Reading a nanobody interface with a Neisseria acetyltransferase

Our starting design is a 122-residue nanobody that lies across several strands and their adjoining loops on a GNAT-family acetyltransferase from Neisseria. Every structure and binding change discussed here is a computational prediction, not an experimental observation.

Target sequence: MTNAVQHFPETRTFILSVGREQAGHLNYEISDGIWNITHTVVDPAFRGQGLAKVLVEAAIEEAKKHQVGLTASCDYAAAVLAKRKA

Starting binder sequence: DVQLVESGGGLVQPGGSLRLSCAASGRTSSIVFTGWFRQAPGKEREFIGAILVKFGGIYYALSEKGRFTISRDNSKNTLYLQMNSLRPEDTAVYYCAANLLPSRGSPAEKYWGQGTLVTVSS

Co-folded model of the target and the binder:
């Protein structure tokens, strides 16, 4: 099985798929040009596989690609961001 | 493949309301997002809002000011747009759209309905 993350800018959402199933999503908001991650959700059936981190990493890479700032109010995402800045 | 058919458009007076429907058929279990766009003459297509089908979240364009409500009847695979307090500038062709999970060897797929015309005029 392969996983993939797709970014939907109009809904400010990243969608994680595993095979042909939707396994989770990440939401963000935009304030003053800065993206703030508000939710990181993984379907319980797919937990225990590190997929929440895959979602946050995808958002980090997309924000870098577009040269926009990224913060998080979601506890999980905030912890991931704090570690990467170290 | 997914087929999307809009209905419910028409002529309405300013201040009036309309409810648009979008019936989906085909591979409807693969839909990730389904939502509404509109295009006024001479303007770019404008996002209104969408539903994340599996998880139920509803997302509106940042410009949306609460006059429009999106809902979905999962048993009928039908998406709705309730439009209230309509104004002449809401005159446009309204389109239903769906994004599907990518299939093997294919990029993510997006499908559009034919559109339904809404005219808001005194």
């Amino acid at each position: 099985m392969t996983n993939a993350v797709q970014h939907f800018p109009e809904t400010r959402t990243f969608i994680l798929s595993v095979g042909r199933e939707q396994a989770g999503h990440l939401n963000y908001e935009i304030s003053d040009g800065i993206w703030n991650i508000t939710h990181t959700v993984v379907d319980p059936a797919f937990r225990g596989q590190g997929l929440a981190k895959v979602l946050v990493e995808a958002a980090i890479e997309e924000a870098k690609k577009h040269q926009v700032g990224l913060t998080a109010s979601c506890d999980y995402a905030a912890a991931v961001l704090a570690k990467r800045k170290a | 493949d997914v087929q999307l058919v809009e209905s419910g458009g028409g002529l309405v007076q300013p201040g009036g309301s309309l409810r648009l429907s979008c019936a989906a058929s085909g591979r409807t279990s693969s839909i990730v997002f389904t939502g509404w766009f509109r295009q006024a003459p001479g303007k770019e297509r404008e996002f209104i809002g969408a539903i994340l089908v599996k998880f139920g979240g509803i997302y509106y364009a940042l410009s949306e000011k609460g006059r429009f409500t999106i809902s979905r009847d999962n048993s009928k695979n039908t998406l709705y747009l309730q439009m209230n307090s309509l104004r002449p500038e809401d005159t446009a062709v309204y389109y239903c759209a769906a994004n599907l999970l990518p299939s093997r060897g294919s990029p993510a797929e997006k499908y559009w309905g034919q559109g339904t015309l809404v005219t808001v005029s005194s």

Numbering runs sequentially along each chain, without an antibody scheme. In the binder's CDR1, F33 rests against target F8, T11, T13 and I15. In CDR2, F55 covers target Q22, G24, H25 and V41, while Y59 hydrogen-bonds to target N27. Binder K54 and K110 form salt bridges with the target's loop residues D43 and E10, respectively. Each variant carries substitutions in the binder and is compared with the parent, the best design so far.

Would you expect V32->I with L52->N to destabilise the binder–target complex? Prediction: No, the complex is likely stabilised. In CDR1, isoleucine keeps valine's hydrophobic contact with target I15. In CDR2, position 52 gives up leucine's contacts with target I15 and H25 and hydrogen-bonds to target Q22 instead. An amide may suit that polar neighbour, although either substitution could supply the gain. Both are carried forward in the new parent.

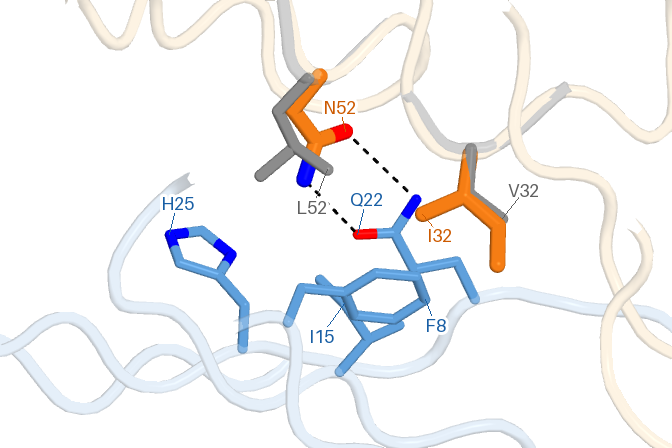
L52->N and V32->I are shown with target F8, I15, Q22 and H25, with old side chains gray, new ones orange and target residues blue. Here and below, any dashes link polar atoms that lie close in one sampled model; some don't hold up in repeat predictions, and the text doesn't count them.

Is the variant with F33->L and F55->T predicted to be the better binder here? Prediction: No, predicted far worse. The parent's rings cover the target patches around I15 and H25, and smaller side chains plausibly leave both underfilled. The variant cannot be placed reliably on the target, so that explanation rests on the old contacts alone.

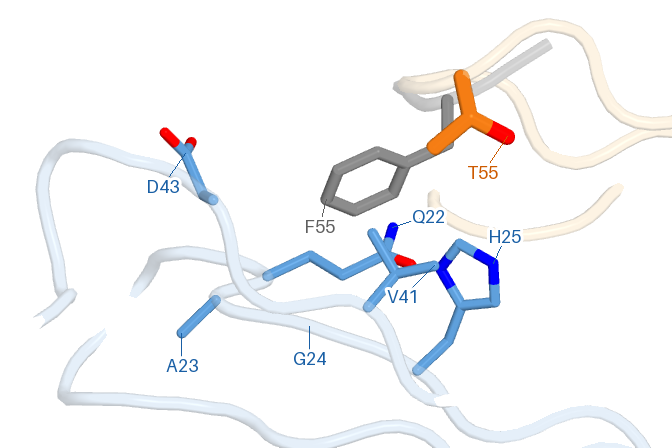
F55->T is overlaid on the parent's pose beside target Q22, G24, H25 and V41.

What is your best estimate: do F33->R, F55->L and Y59->R together strengthen, weaken or preserve binding? Prediction: They weaken it greatly, by this estimate. Three aromatic residues leave the target's strands, including the tyrosine bonded to target N27. No dependable arrangement emerges, but burying arginine's charge beside target F8 and I15 would probably be costly.

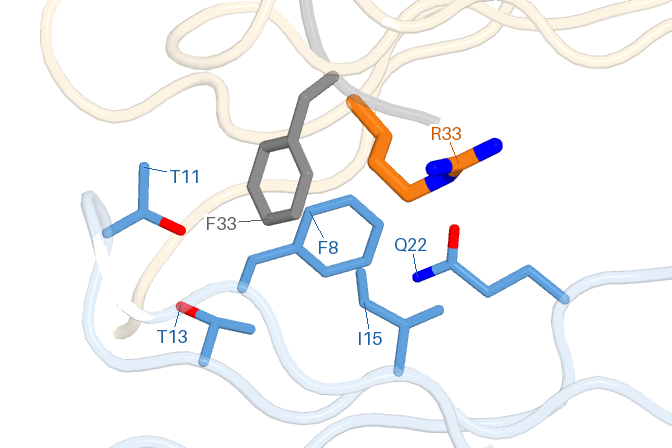
F33->R appears among target F8, T11, T13 and I15.

True or false: F33->W with K110->T would boost the binder's affinity for the target. Prediction: False; predicted affinity falls sharply. Tryptophan may be too bulky for phenylalanine's place beside target F8 and I15, and neutral threonine in CDR3 cannot keep the salt bridge to target E10. The new contacts are too uncertain to tell these explanations apart.

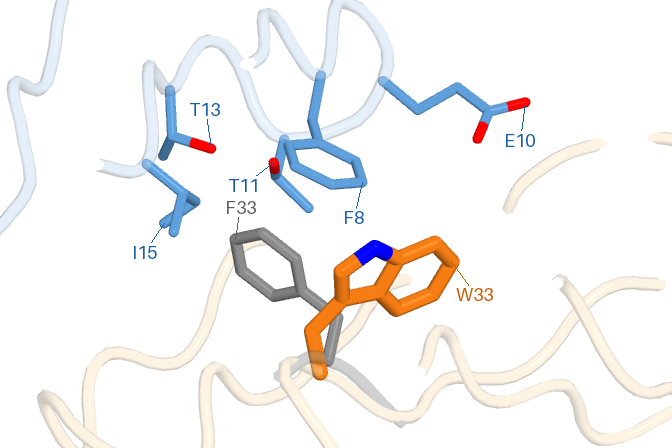
F33->W is superimposed on the parent's pose near target F8, E10, T11, T13 and I15.

Would you expect F33->Y, Y59->K and L101->I to destabilise the complex? Prediction: Yes, it is likely destabilised severely. Position 33 gains a hydroxyl near target I15, position 59 loses the ring lying against target T11, T13 and N27, and the CDR3 side chain beside target E21 changes its branching. A buried hydroxyl needs a partner, so even that small addition could hurt, but the variant's placement is unresolved.

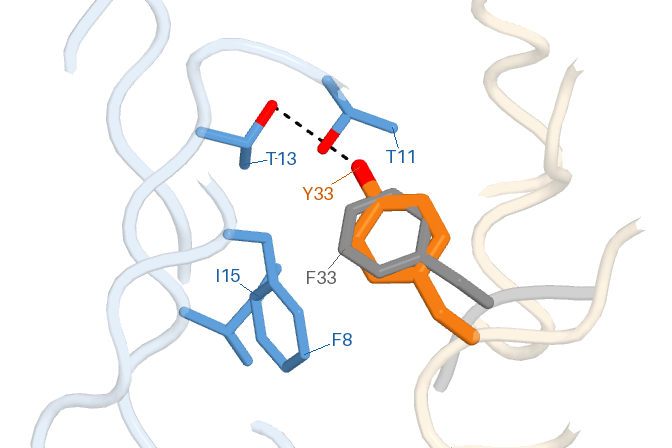
F33->Y is drawn with target F8, T11, T13 and I15.

Is the variant with Y59->V, A108->N and K110->N predicted to bind better? Prediction: No, predicted much worse. In CDR3, N108 turns a glancing contact with target Q6 into a hydrogen bond. However, V59 reaches only target T11, losing T13 and N27, and N110 gives up the salt bridge to target E10. Binder N99 also leaves target F8. The added bond apparently cannot repay these losses.

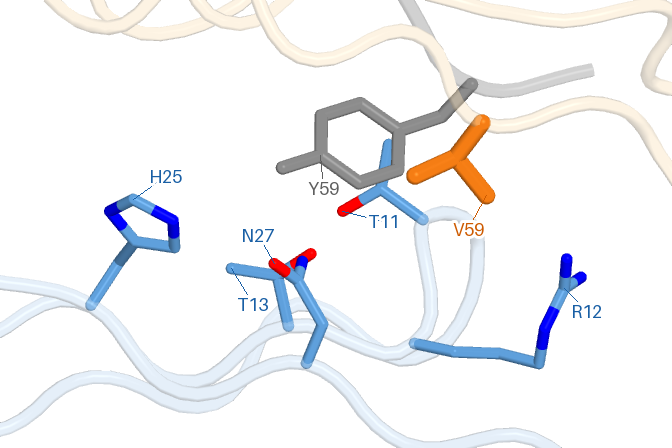
Y59->V is shown beside target T11, T13 and N27.

Would you estimate that F33->H, N52->L and G57->Q strengthen, weaken or preserve binding? Prediction: They weaken it substantially, by this estimate. Where glycine had no steady partner, Q57 in CDR2 hydrogen-bonds to target H25, N27 and H39. Binder H33 bonds to target T11 but loses T13 and I15, while L52 trades the bond to target Q22 for contact with H25. The backbone bond from binder Y60 to target R12 also disappears. New hydrogen bonds seem to be poor compensation when the established fit shifts.

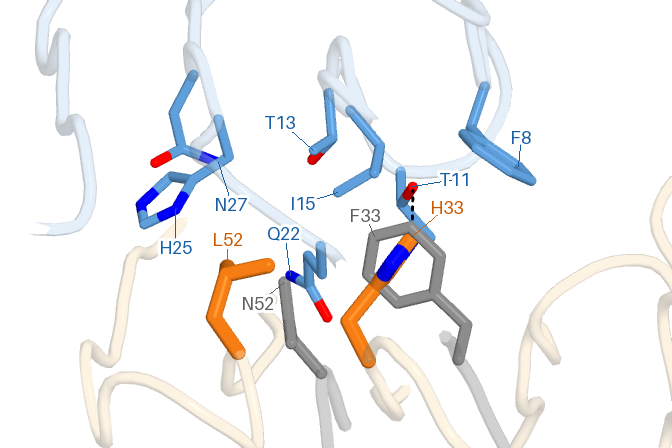
F33->H and N52->L appear with target F8, T11, I15, Q22 and H25.

True or false: F33->I with N52->L would raise affinity. Prediction: False; computed affinity drops steeply. Isoleucine meets the same target residues as phenylalanine, and L52 touches target T13 and H25 in place of bonding to Q22. Nearby, binder I32 moves off target I15 and binder F55 loses target V41. Keeping the same neighbours at position 33 may therefore conceal a poorer overall fit.

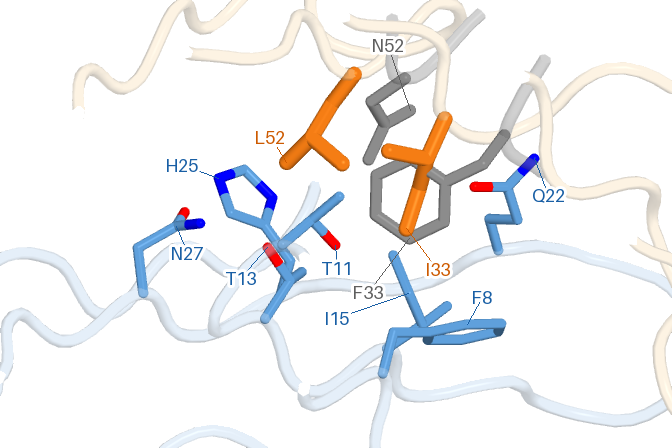
F33->I and N52->L are drawn among target F8, T13, I15, Q22 and H25.

Should we expect F33->H, F55->Y and K110->H to destabilise the complex? Prediction: Yes, a large loss of stability is likely. The rings facing target I15 and V41 both become more polar, and histidine, mostly uncharged at neutral pH, is a doubtful replacement for lysine opposite target E10. These are chemical inferences, since no trustworthy bound structure results.

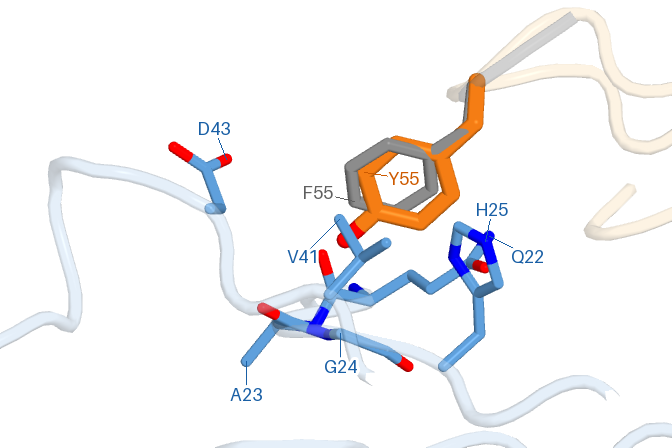
F55->Y is laid over the parent's pose with target Q22, H25, V41 and D43.

Is the variant carrying K54->S, F55->S and L101->Y predicted to be the better binder? Prediction: No, predicted worse by a wide margin. In the parent, K54 both pairs with target D43 and bonds to the backbone of target Q22. Two serines probably lack the reach to replace that lysine and its neighbouring ring. With the variant's position unsettled, we cannot say what tyrosine does near target E21.

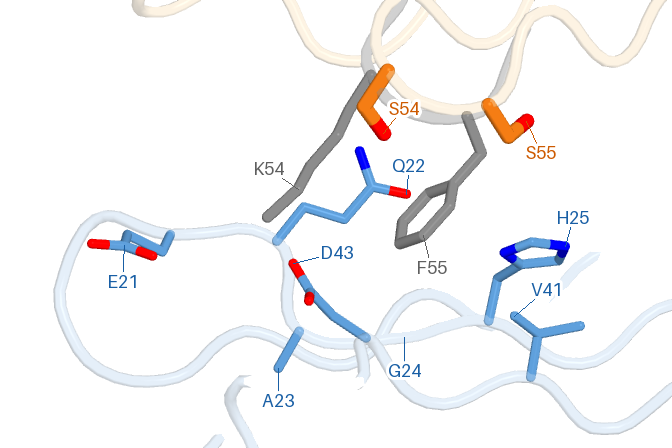
F55->S and K54->S are overlaid on the parent's pose near target Q22, H25, V41 and D43.

Do you judge that F55->Q, L101->N and A108->N strengthen, weaken or preserve binding? Prediction: They weaken it greatly, as modelled. Amides replace nonpolar side chains near target H25, E21 and Q6, respectively, and no clear binding geometry remains. Polar target residues also offer carbon surfaces, which a ring or a leucine may cover better than an amide does.

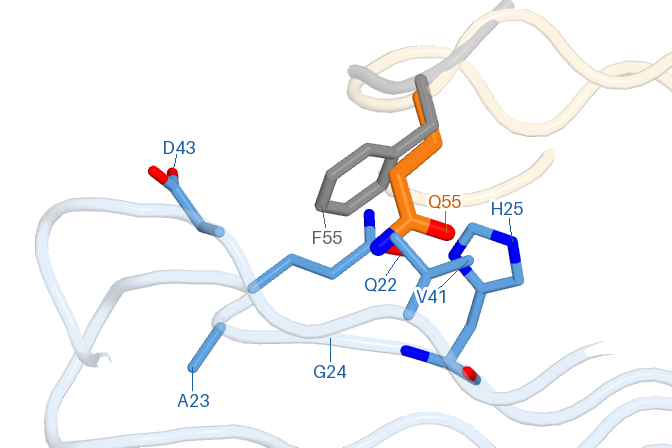
F55->Q is superimposed on the parent's pose beside target Q22, G24, H25 and V41.

True or false: F33->K, K54->S and F55->N would improve affinity. Prediction: False; expected affinity goes far down. The substitutions remove both phenylalanines from the target's strands, along with the charge facing target D43. The new contacts cannot be assigned, but lysine at position 33 would seem to have no comparable acidic partner in the patch that phenylalanine covers.

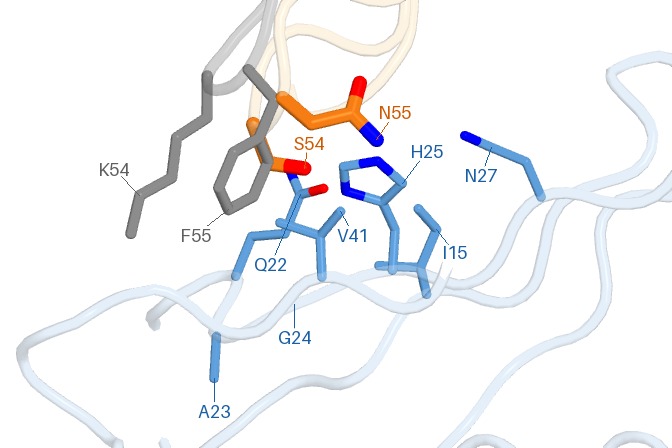
F55->N and K54->S are set on the parent's pose with target Q22, G24, H25 and V41.

Would you expect N52->Y with L101->V to destabilise the complex? Prediction: Yes, it is likely much less stable. Tyrosine may crowd the space where the small asparagine bonds to target Q22, and valine may fall short of target E21. Neither idea can be checked, because the variant finds no convincing placement even with both phenylalanines retained.

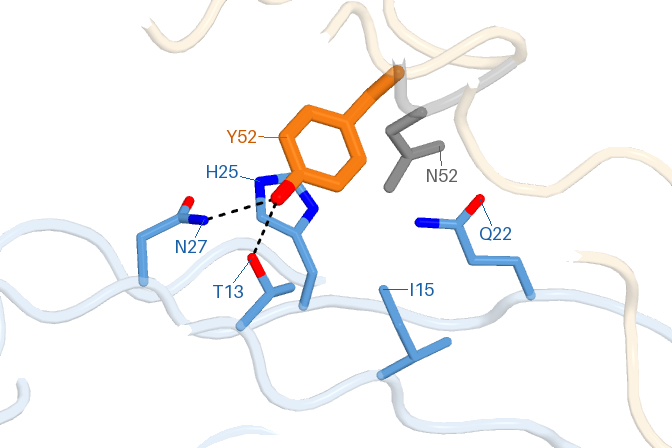
N52->Y is shown among target T13, I15, Q22 and H25.

Is the variant with I32->P, K54->Q and N99->L predicted to outperform the parent? Prediction: No, predicted far worse. Proline could distort CDR1 beside target I15, glutamine lacks the charge for target D43, and leucine alters the CDR3 contact with target F8. The bound arrangement is uncertain, so the cause stays open.

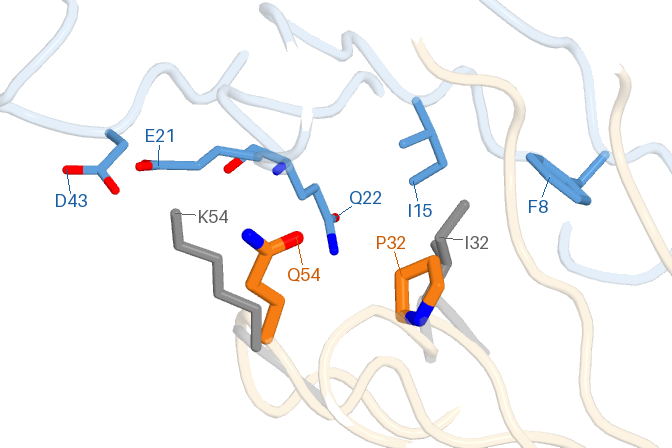
K54->Q and I32->P are overlaid on the parent's pose near target I15, Q22 and D43.

What is your estimate for P102->N with A108->L: stronger, weaker or preserved binding? Prediction: Roughly preserved, by this estimate. Both original CDR3 residues only graze target Q6. Now L108 sits against it, N102 brushes target R20, and binder L101 also gains contact with that arginine. This part of the interface seems tolerant, but the added contact brings no clear benefit, and the parent is kept.

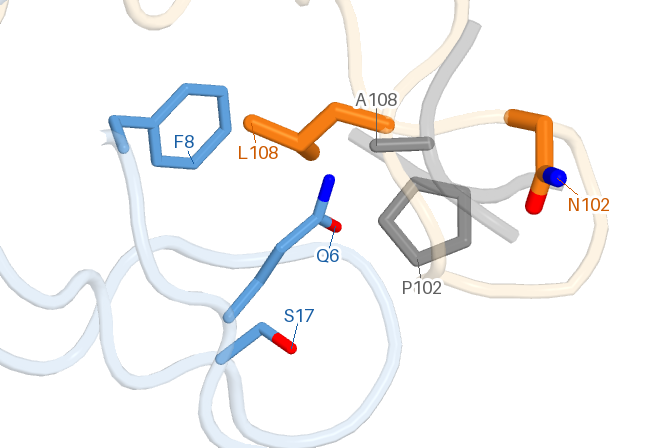
A108->L and P102->N appear with target Q6, F8 and S17.

True or false: I32->T, F55->Q and K110->Y would boost affinity. Prediction: False; modelled affinity falls heavily. Threonine brings a hydroxyl toward nonpolar target I15, glutamine replaces the ring over target G24 and H25, and tyrosine cannot form a salt bridge with target E10. Any of these could contribute, and there is no reliable structure to decide among them.

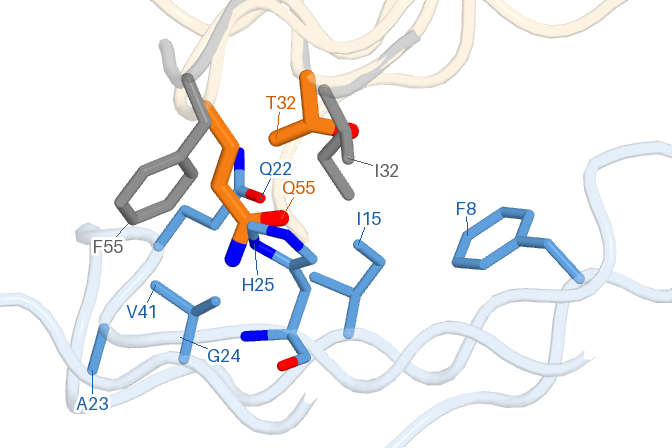
F55->Q and I32->T are laid over the parent's pose beside target I15, Q22, H25 and V41.

Would F33->L, K54->Q and F55->L destabilise the complex? Prediction: Yes, it is likely destabilised to a large degree. The leucines keep hydrophobic character but lack the flat faces that cover the target's strands, suggesting that shape matters too. However, the charge opposite target D43 is also removed, and how this variant sits is unclear.

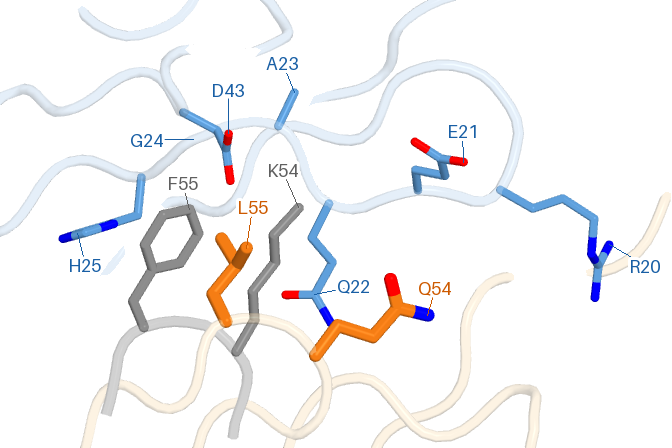
F55->L and K54->Q are drawn with target Q22, G24, H25 and D43.

Is the variant with G57->N, S103->D and A108->S predicted to be the better binder here? Prediction: Yes, predicted better. In CDR3, position 103 goes from having no lasting contact to a salt bridge with target R20. Binder S108 hydrogen-bonds to target Q6 through both backbone and side chain, where alanine only skims it. In CDR2, N57 gains faint contact with target H25 and N27. The CDR3 pairings plausibly explain the gain, though neither is tested alone. All three substitutions pass into the new parent.

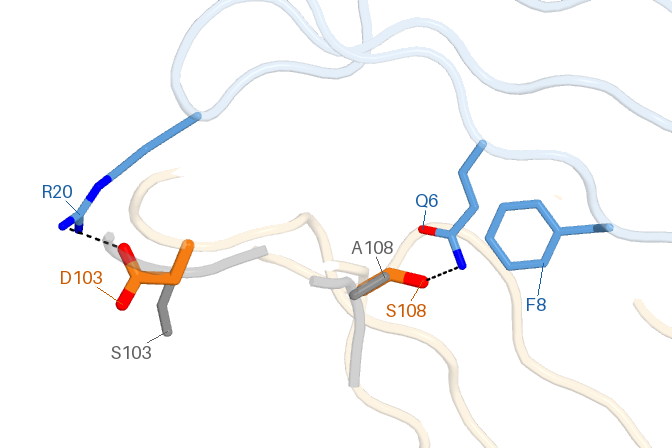
A108->S and S103->D are shown beside target Q6, F8 and R20.

Would you estimate that F33->M with N57->Y strengthens, weakens or preserves binding? Prediction: Weakens it greatly, by this estimate. Tyrosine makes fuller contact than asparagine, lying against target H25, H39 and V41. Yet methionine keeps only target T13 from phenylalanine's patch, and binder Y59 loses target T11 and T13. A flexible chain may fail to hold the ring's place, or the new tyrosine may push the binder aside.

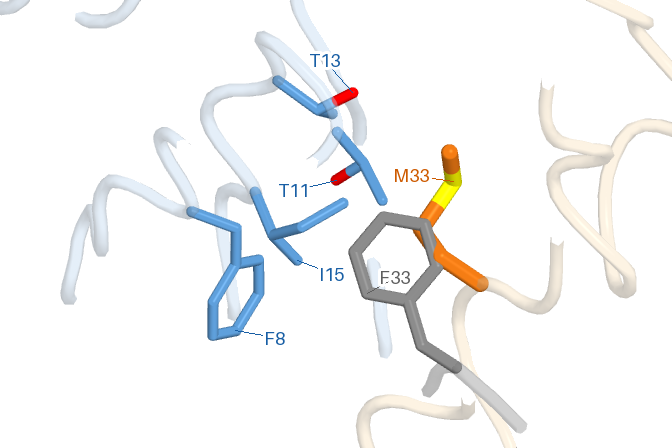
F33->M appears with target F8, T11, T13 and I15.

The best design overall carries V32->I, L52->N, G57->N, S103->D and A108->S. It is predicted to bind far better than the starting design, and its interface is modelled with confidence.

Final binder sequence: DVQLVESGGGLVQPGGSLRLSCAASGRTSSIIFTGWFRQAPGKEREFIGAINVKFGNIYYALSEKGRFTISRDNSKNTLYLQMNSLRPEDTAVYYCAANLLPDRGSPSEKYWGQGTLVTVSS

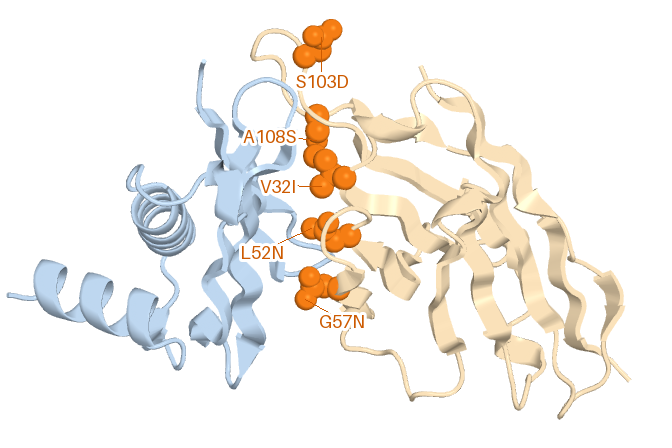
The whole final complex shows the target in pale blue and the binder in pale orange, with side chains that differ from the start as orange spheres.

What, then, does this target want from a binder? The predictions favor an aromatic core across its strands: F33 against target F8, T11, T13 and I15, F55 against target Q22, G24, H25 and V41, and Y59 bonded to target N27. Around that core they favor complementary charges, with binder K54, K110 and D103 facing target D43, E10 and R20, respectively. Small polar side chains at binder positions 52 and 108 suit target Q22 and Q6, while a branched hydrophobic residue at 32 suits target I15. The framework takes part too, with F37 and F47 against target E10, and Y60 and L62 at target R12.

The predictions argue against replacing the core rings, removing either lysine's charge or putting a bulky residue at binder position 52. Every variant that does so fares far worse, although each carries other substitutions, so the individual costs remain uncertain. The favored approach is to keep the aromatic fit intact and give the polar target residues around it well-matched partners.